# Antibody changes against a Rhodobacterales ABM domain-containing protein

The target is an ABM domain-containing protein from Rhodobacterales: MSKHVAEIVTFKLADGVSPADFTALMQRTEGFVRAQDGFVTRQLSQSEDGSWTDYVVWKDMATAQKVAQEFMQQDFTPEVMAAIAPDSASMRHEEVLWQMAP

The starting Fv, with heavy chain (HC) and light chain (LC) each numbered sequentially: VH: EVQLQQSGAELVKPGASVKISCKASGYTFTNYVMNWVKQSRGKSLEWIGYINPVEDITNYNQRFKGKATLTVDKSSSTAYIQLNSLTSEDSAVYYCARSDFIHVILFQYWGQGTSVTVSS VL: DIVMTQTTSSLSASLGDRVTISCRASQDIRNVLNWYQQKPDGTVKLLLYYASRLQSGVPSRFSGSGSGTDYSLTISNLEPEDIATYYCQQGLSPPTTFGGGTKLEIK

Modelled complex:
């Protein structure tokens, strides 16, 4: 079995976008992400310095790549892109070696 | 400071191939996407494709499939475009342009351009 | 492919003028419209994204407007460094495509 992959995206919001409005916007993506046959877990967080993290775990790298391509075609995608400051976003993929839940 | 330094001008014969480099500095190379753009003299810009250096994922404009091949060398933070079977239609300035992976076709930083002239 | 049209290929204006450059898409692009400036020496930079949002470091005399298929770039108080060719780009539908460019010259 392929190991789970964490997809870790960090970014800043575009000027004039409030945390509450951005959170509501990203919640519009829930149905799309939940429907993916490889979705494991997701959390969206903000640090004290105003940086945001969208942390998603997928069952494998192929799933992460497929979802990234399909995400580009969704109704919410232009608004998500507009809400994120250009040149602020970075992404990495990491192998999940251990995971714990209550 | 983000910099994209491209290799120098090329004068090539029809039917040949050319490989243009784009050396990146001032950022973590594998955290961003590299695009390539063609500009024929006095003409608009045409998007060729992009490469994600982490996953080696390429996405090409259909118009350039078979013409262009995008690669990277992570150890030297360098992106490449290879152009094959050159004709006079390939004479242009070629730019590398960096985007983030959220805004994969929003070109925040550009190289200086590399002129390719295909002489008949 | 979505065709981007800049009907004005060249225009001349005086320093201090207000200049508007138009861009039309062959179909609704939902404000996924970017503007680039190419200086005479070939250097290119991003000016605006998502139709009207100003890129960091770009002077506020640049602004963008429009929706649907019709968009424009406005330069208020034209300065000598604004001599350039301006390109619009749609990012909604692959492949991303550019307008033909509008060359701005100062009298």
């Amino acid at each position: 079995m392929s190991k789970h992959v964490a997809e870790i995206v960090t970014f800043k919001l575009a000027d004039g976008v409030s945390p509450a409005d951005f959170t509501a916007l990203m919640q519009r993506t829930e149905g799309f992400v939940r429907a993916q046959d490889g979705f494991v877990t997701r959390q969206l967080s903000q640090s004290e310095d105003g940086s945001w993290t969208d942390y998603v775990v997928w069952k494998d790298m192929a799933t992460a790549q497929k979802v990234a391509q399909e995400f580009m075609q969704q109704d919410f995608t232009p608004e998500v892109m507009a809400a994120i400051a250009p040149d602020s976003a970075s992404m990495r993929h990491e192998e999940v070696l251990w995971q714990m839940a209550p | 400071e983000v910099q994209l330094q491209q290799s120098g001008a090329e004068l090539v014969k029809p039917g040949a191939s050319v490989k243009i480099s784009c050396k990146a500095s001032g950022y973590t190379f594998t955290n961003y996407v590299m695009n390539w753009v063609k500009q024929s003299r006095g003409k608009s810009l045409e998007w060729i494709g992009y490469i994600n250096p982490v996953e080696d994922i390429t996405n090409y404009n259909q118009r350039f499939k078979g013409k262009a091949t995008l690669t990277v060398d992570k150890s030297s933070s360098t992106a490449y475009i290879q152009l094959n079977s050159l004709t006079s239609e390939d004479s242009a300035v070629y730019y590398c342009a960096r985007s983030d992976f959220i805004h994969v076709i929003l070109f925040q930083y550009w190289g200086q351009g590399t002129s390719v002239t295909v002489s008949s | 492919d979505i065709v981007m049209t800049q009907t004005t290929s060249s225009l001349s204006a005086s320093l201090g003028d207000r200049v508007t450059i138009s861009c039309r898409a062959s179909q609704d692009i939902r404000n996924v419209l970017n503007w680039y400036q190419q200086k005479p020496d070939g250097t290119v930079k991003l000016l605006l994204y998502y139709a009207s949002r100003l890129q960091s470091g770009v002077p506020s005399r640049f602004s963008g407007s429009g929706s649907g298929t019709d968009y424009s770039l406005t330069i208020s108080n034209l300065e000598p460094e604004d001599i350039a060719t301006y390109y619009c780009q749609q990012g909604l539908s692959p492949p991303t495509t550019f307008g033909g460019g509008t060359k701005l010259e100062i009298k």

All structures and binding outcomes here are computed predictions, not measurements.

## Round 1: LC Y49F and R53K

With LC Y49F and R53K, the binder is predicted to bind about as strongly as the template (the best design so far). Framework residue LC 49 touches target P86 with or without its hydroxyl. In CDR-L2, lysine still rests on target A82 but loses arginine's hydrogen bond to that backbone, apparently at little cost. Neither change is kept.

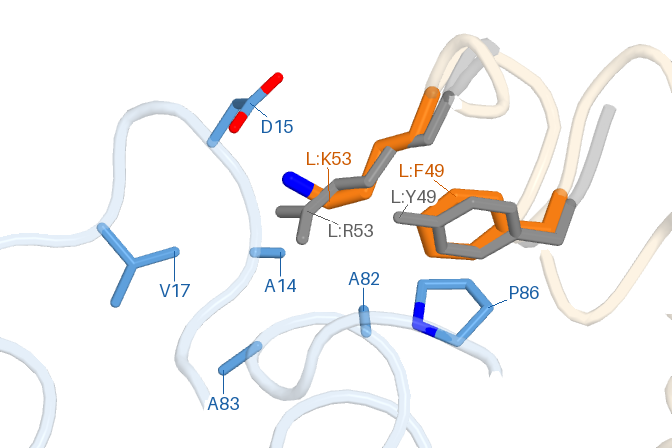
LC R53K and Y49F near target A82 and P86, with old side chains gray, new ones orange and target residues blue. Dashes in these pictures mark polar contacts in a single prediction; only those that persist from model to model count as bonds in the text.

## Round 2: HC N31V

Next comes HC N31V, which leaves predicted binding about the same. The CDR-H1 asparagine lies against target S90, whereas valine finds no lasting partner, and HC Y109 also leaves target D87. These contacts seem dispensable, and the template stands.

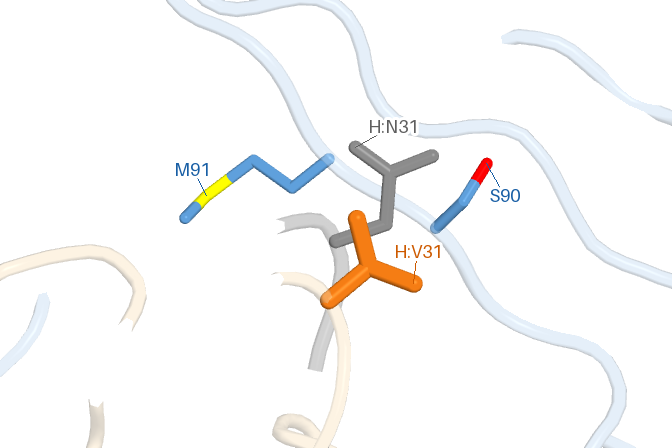
HC N31V beside target S90 and M91.

## Round 3: HC F101I and LC Y50E

For HC F101I with LC Y50E, predicted affinity is higher than the template's. In CDR-H3, the smaller isoleucine gives up target V9 but still covers A89, S90 and M91. LC E50 keeps target A82 and loses P78.

HC Y32 gains a hydrogen bond to target D87 as HC Q108 and Y109 leave it, and LC R53 loses its bond to target A82. Neither change can be credited alone, and both enter the template.

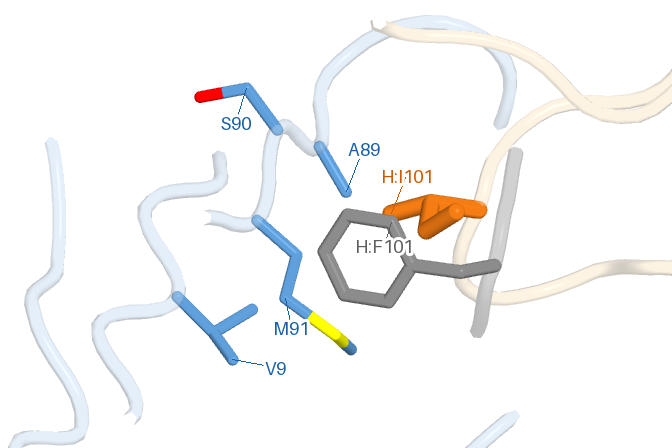
HC F101I with target V9, A89, S90 and M91.

## Round 4: HC D100E

If the binder carries HC D100E, it is expected to bind far less strongly. The CDR-H3 aspartate sits against target D87 and hydrogen-bonds to its backbone, while the glutamate variant cannot be placed reliably on the target. The charge is unchanged, so the spot probably demands aspartate's exact length and shape. HC D100 stays.

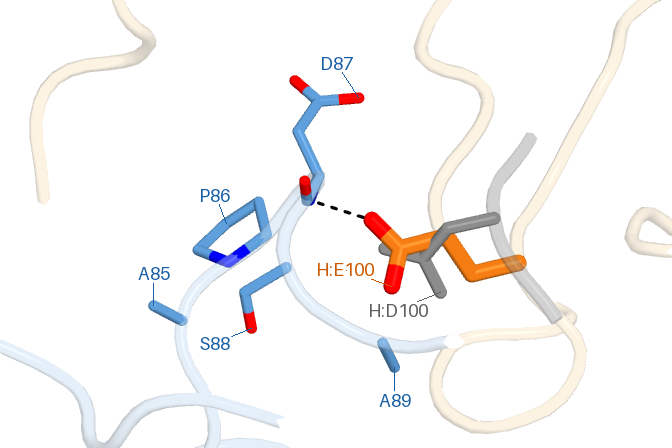
HC D100E at the target loop from A85 to A89.

## Round 5: LC R30F

Consider LC R30F, which hurts predicted binding. The CDR-L1 arginine hydrogen-bonds to the backbone of target D75 and lies along P78. Phenylalanine has no side-chain donor and only grazes P78. With target D75 and E79 nearby, a long, positive donor likely suits this acidic patch better. The change is dropped.

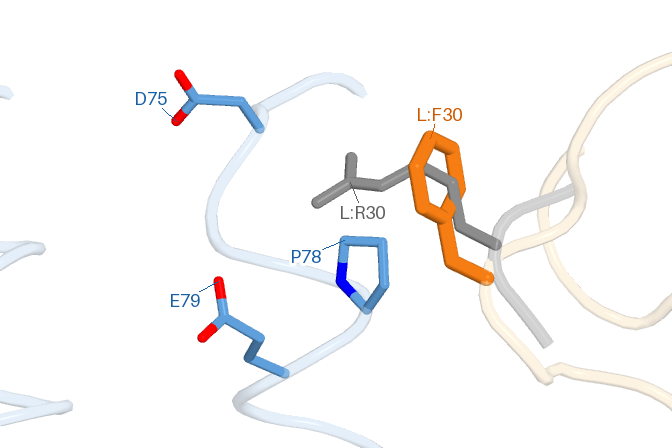
LC R30F near target D75, P78 and E79.

## Round 6: HC E55S and LC Y49K

The variant with HC E55S and LC Y49K has far lower predicted affinity. In the template, HC E55 of CDR-H2 leans on target M61, and LC Y49 on target P86. The variant has no dependable binding pose. Shrinking one side chain and replacing a ring with a charge could each weaken packing, but their effects cannot be separated. Both are discarded.

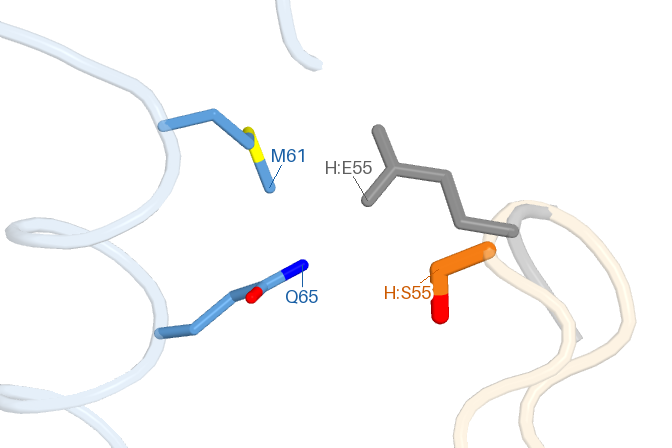
HC E55S near target M61 and Q65, with the variant laid onto the earlier design's pose.

## Round 7: HC E55L

Given HC E55L, the binder is predicted to bind more strongly. Glutamate touches target M61, whereas leucine settles on strand residues M91 and H93, and its backbone hydrogen-bonds to target Q65. More of CDR-H2 engages: HC V54 meets target M91, HC I57 reaches target Q69, and HC N59 hydrogen-bonds to that same glutamine.

A medium-sized nonpolar side chain seems to seat the loop better between helix and strand. This variant becomes the template.

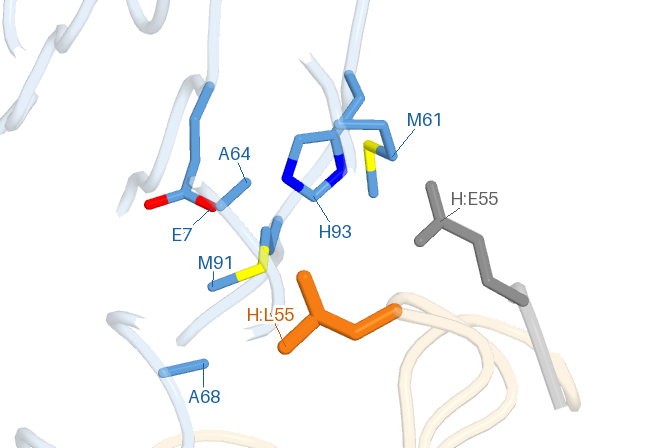
HC E55L among target M61, A64, M91 and H93, with the old binder laid onto the new pose.

## Round 8: HC Y32D, HC D100A and LC R30K

Take HC Y32D, HC D100A and LC R30K together: they sharply weaken predicted binding. HC D32 trades tyrosine's hydrogen bond to target D87 for a nearby like charge. HC A100 loses the bond to that residue's backbone and hardly reaches it.

LC R30 now forms salt bridges with target D75 and E79, but lysine holds no lasting contact despite sharing its charge. Any of these losses could contribute, and the template stands.

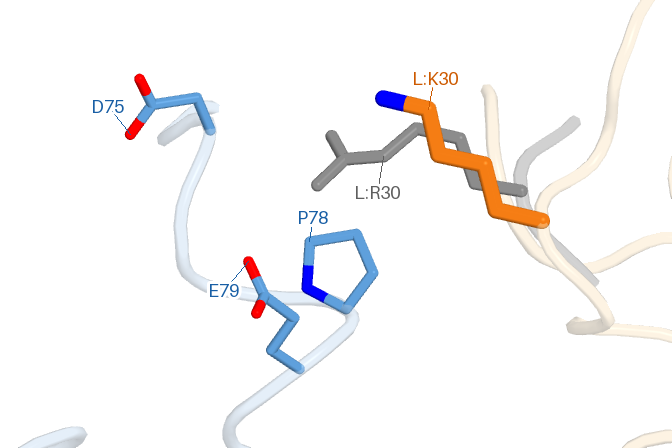
LC R30K near target D75, P78 and E79.

## Round 9: HC Y32F, H103N and L106F

Predicted affinity for HC Y32F, H103N and L106F falls far below the template's. HC F32 still touches target D87 but lacks the hydroxyl to bond with it. HC H103 hydrogen-bonds to the backbones of target M81 and I84, while the shorter asparagine merely touches M81. HC F106 keeps leucine's contact with target P86.

The lost hydrogen bonds are a plausible cause, as is a like-charge approach between HC D100 and target D87. None of the changes is kept.

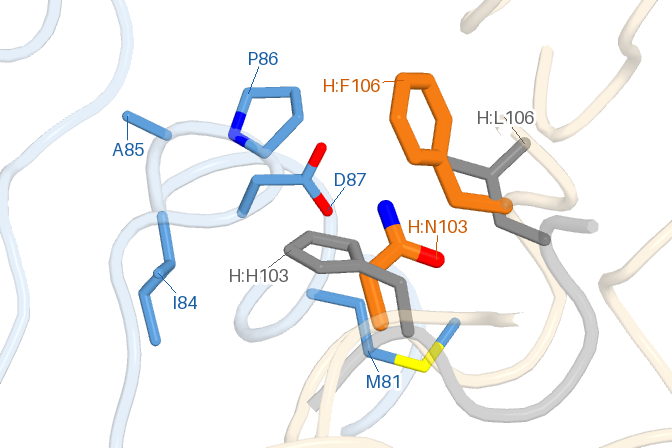
HC H103N and L106F with target M81, I84, P86 and D87.

## Round 10: HC V104P

With HC V104P, the binder is expected to bind about as strongly. Valine and proline both rest on target M72, so this CDR-H3 position appears to accept either compact nonpolar residue. The template keeps valine.

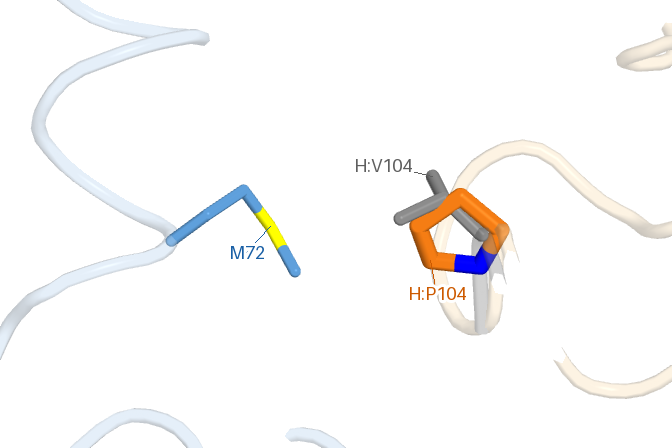
HC V104P beside target M72.

## Round 11: HC V54I

Now for HC V54I, which makes little difference to predicted binding. Both branched side chains sit on target M91, and the extra carbon finds no new partner. The change is not adopted.

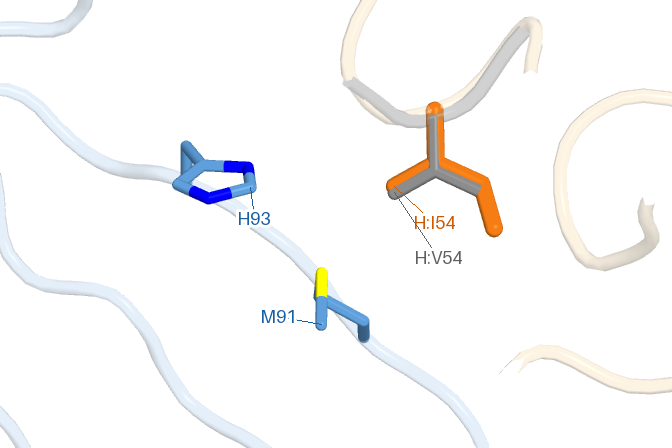
HC V54I near target M91 and H93.

## Round 12: HC V104P and LC E50Y

For HC V104P with LC E50Y, predicted affinity is similar to the template's. Proline again meets target M72, and the restored tyrosine touches target A82 as glutamate does. LC R53 regains its bond to the A82 backbone, while HC H103 slips off target P86.

Since HC V104P is neutral alone, LC 50 seems to tolerate either residue, hinting that HC F101I matters more in round 3. The template stands.

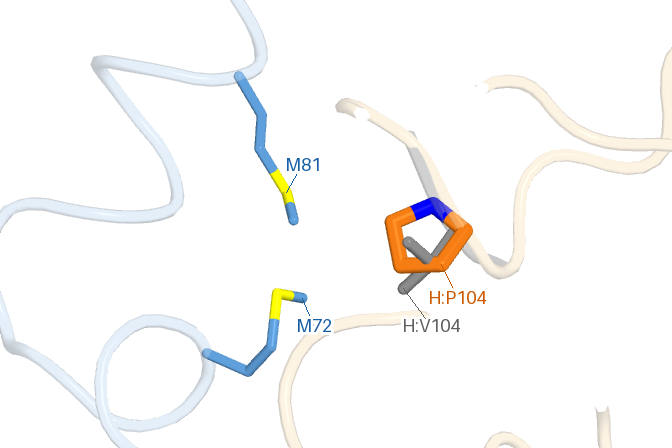
HC V104P with target M72 and M81.

## Round 13: HC I102V, LC V32W and LC L92V

If the binder takes HC I102V, LC V32W and LC L92V, it is predicted to bind less strongly. HC V102 keeps isoleucine's partners, target M81, I84 and A89. LC W32 spreads from target P78 onto M81 and A82, while the shorter LC V92 nearly loses P78.

LC R30 also loses its salt bridges to target D75 and E79. The bulky tryptophan may disturb them, though no change is isolated. All three are dropped.

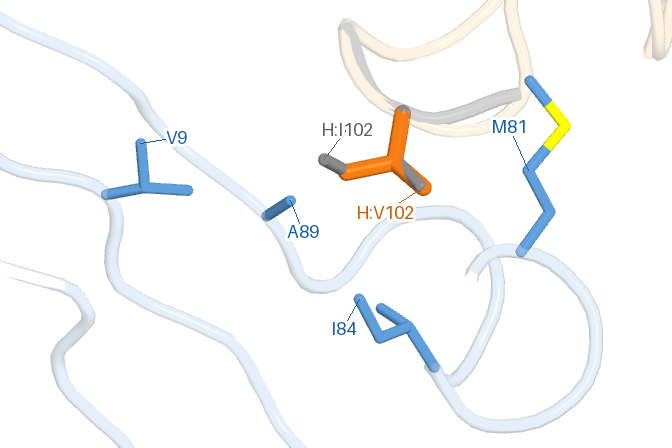
HC I102V among target V9, M81, I84 and A89.

## Round 14: HC V54N, HC L55W and LC Y49Q

Turn to HC V54N, HC L55W and LC Y49Q, which together hurt predicted binding. Polar HC N54 loses valine's contact with target M91. HC W55 lies on target M61 and H93, giving up M91 and the bond to Q65. LC Q49 only brushes target M81 and P86.

The HC contacts with target Q69 and M72 also vanish, suggesting a less well seated heavy chain. The template is retained.

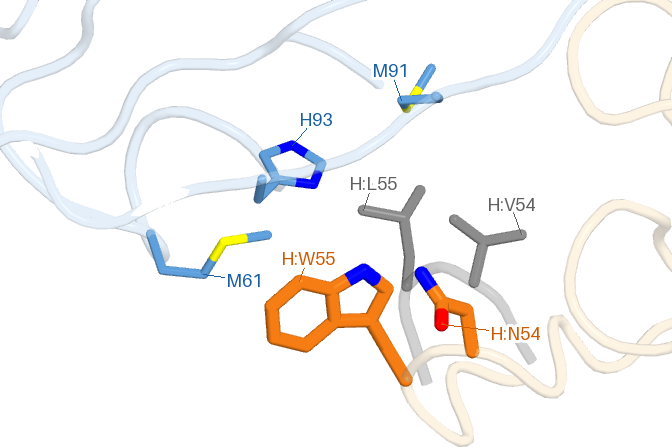
HC L55W and V54N near target M61, M91 and H93, with the old binder laid onto the new pose.

## Round 15: HC P53L, V104P and I105L

The variant with HC P53L, V104P and I105L has higher predicted affinity. HC 53 and 105 have no lasting target contact before or after, and HC P104 keeps target M72. Elsewhere, LC V32 gains target M81, and LC R53 hydrogen-bonds to the backbone of target D15.

Contacts at the changed positions do not explain the gain, which may come from altered loop shapes. All three changes enter the template.

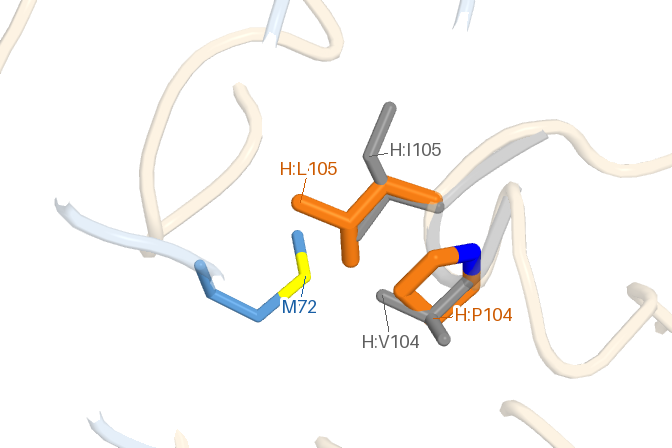
HC V104P and I105L near target M72.

## Round 16: HC D100Q

With HC D100Q, the binder is expected to bind less strongly. Glutamine keeps the hydrogen bond to the target D87 backbone but leans on P86 instead. HC Y32 loses its bond to D87 and HC L106 leaves P86, although HC Q108 gains a bond to D87. As with glutamate, the longer side chain seems to fit poorly. Aspartate stays.

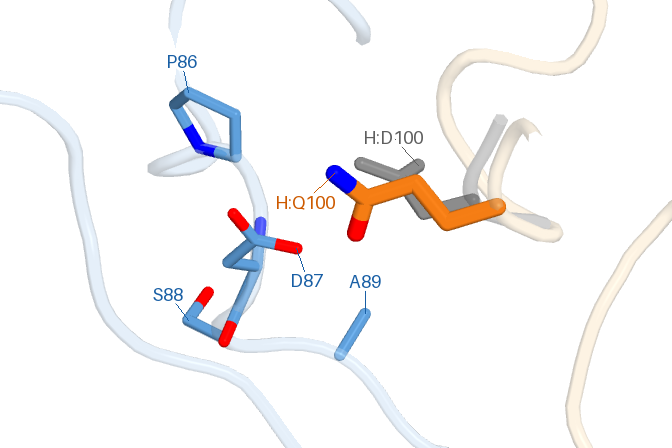
HC D100Q with target P86, D87, S88 and A89.

## The resulting design

The best design comes from round 15 and carries HC P53L, E55L, F101I, V104P and I105L with LC Y50E. Its interface is modelled with confidence, and its predicted binding is far better than the start's.

Its sequence is: VH: EVQLQQSGAELVKPGASVKISCKASGYTFTNYVMNWVKQSRGKSLEWIGYINLVLDITNYNQRFKGKATLTVDKSSSTAYIQLNSLTSEDSAVYYCARSDIIHPLLFQYWGQGTSVTVSS VL: DIVMTQTTSSLSASLGDRVTISCRASQDIRNVLNWYQQKPDGTVKLLLYEASRLQSGVPSRFSGSGSGTDYSLTISNLEPEDIATYYCQQGLSPPTTFGGGTKLEIK

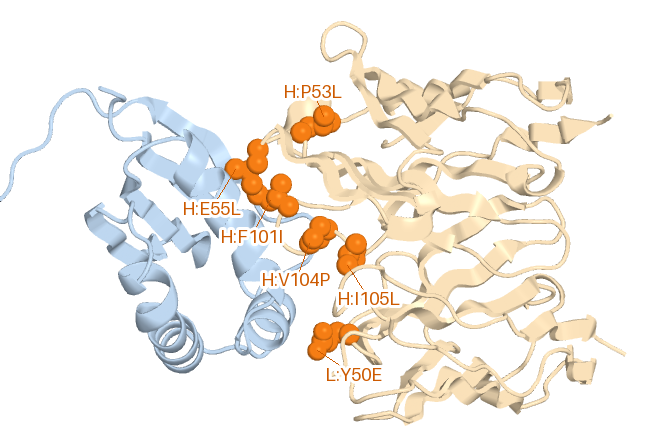
The whole final complex, with the target pale blue, the binder pale orange and side chains that differ from the start as orange spheres.

## What this target wants

At the target's P86–D87 loop, the predictions favor a precise polar network: HC Y32 bonding to D87, HC R98 forming a salt bridge with it, and HC D100 bonding to its backbone. HC L106 and LC Y49 cover P86, while HC H103 bonds to the backbones of target M81 and I84. The acidic target D75 and E79 favor arginine at LC 30.

Elsewhere, the predictions favor modest nonpolar side chains: isoleucine at HC 101 and 102 over target M81, I84 and A89–M91, leucine at HC 55 on target M91 and H93, valine or isoleucine at HC 54, and valine or proline at HC 104 on target M72.

They argue against lengthening HC D100 or placing phenylalanine at LC 30. Less certainly, because these changes come in groups, they disfavor removing the donors at HC 32 and 103, lysine at LC 30, lysine or glutamine at LC 49, and tryptophan at HC 55 or LC 32.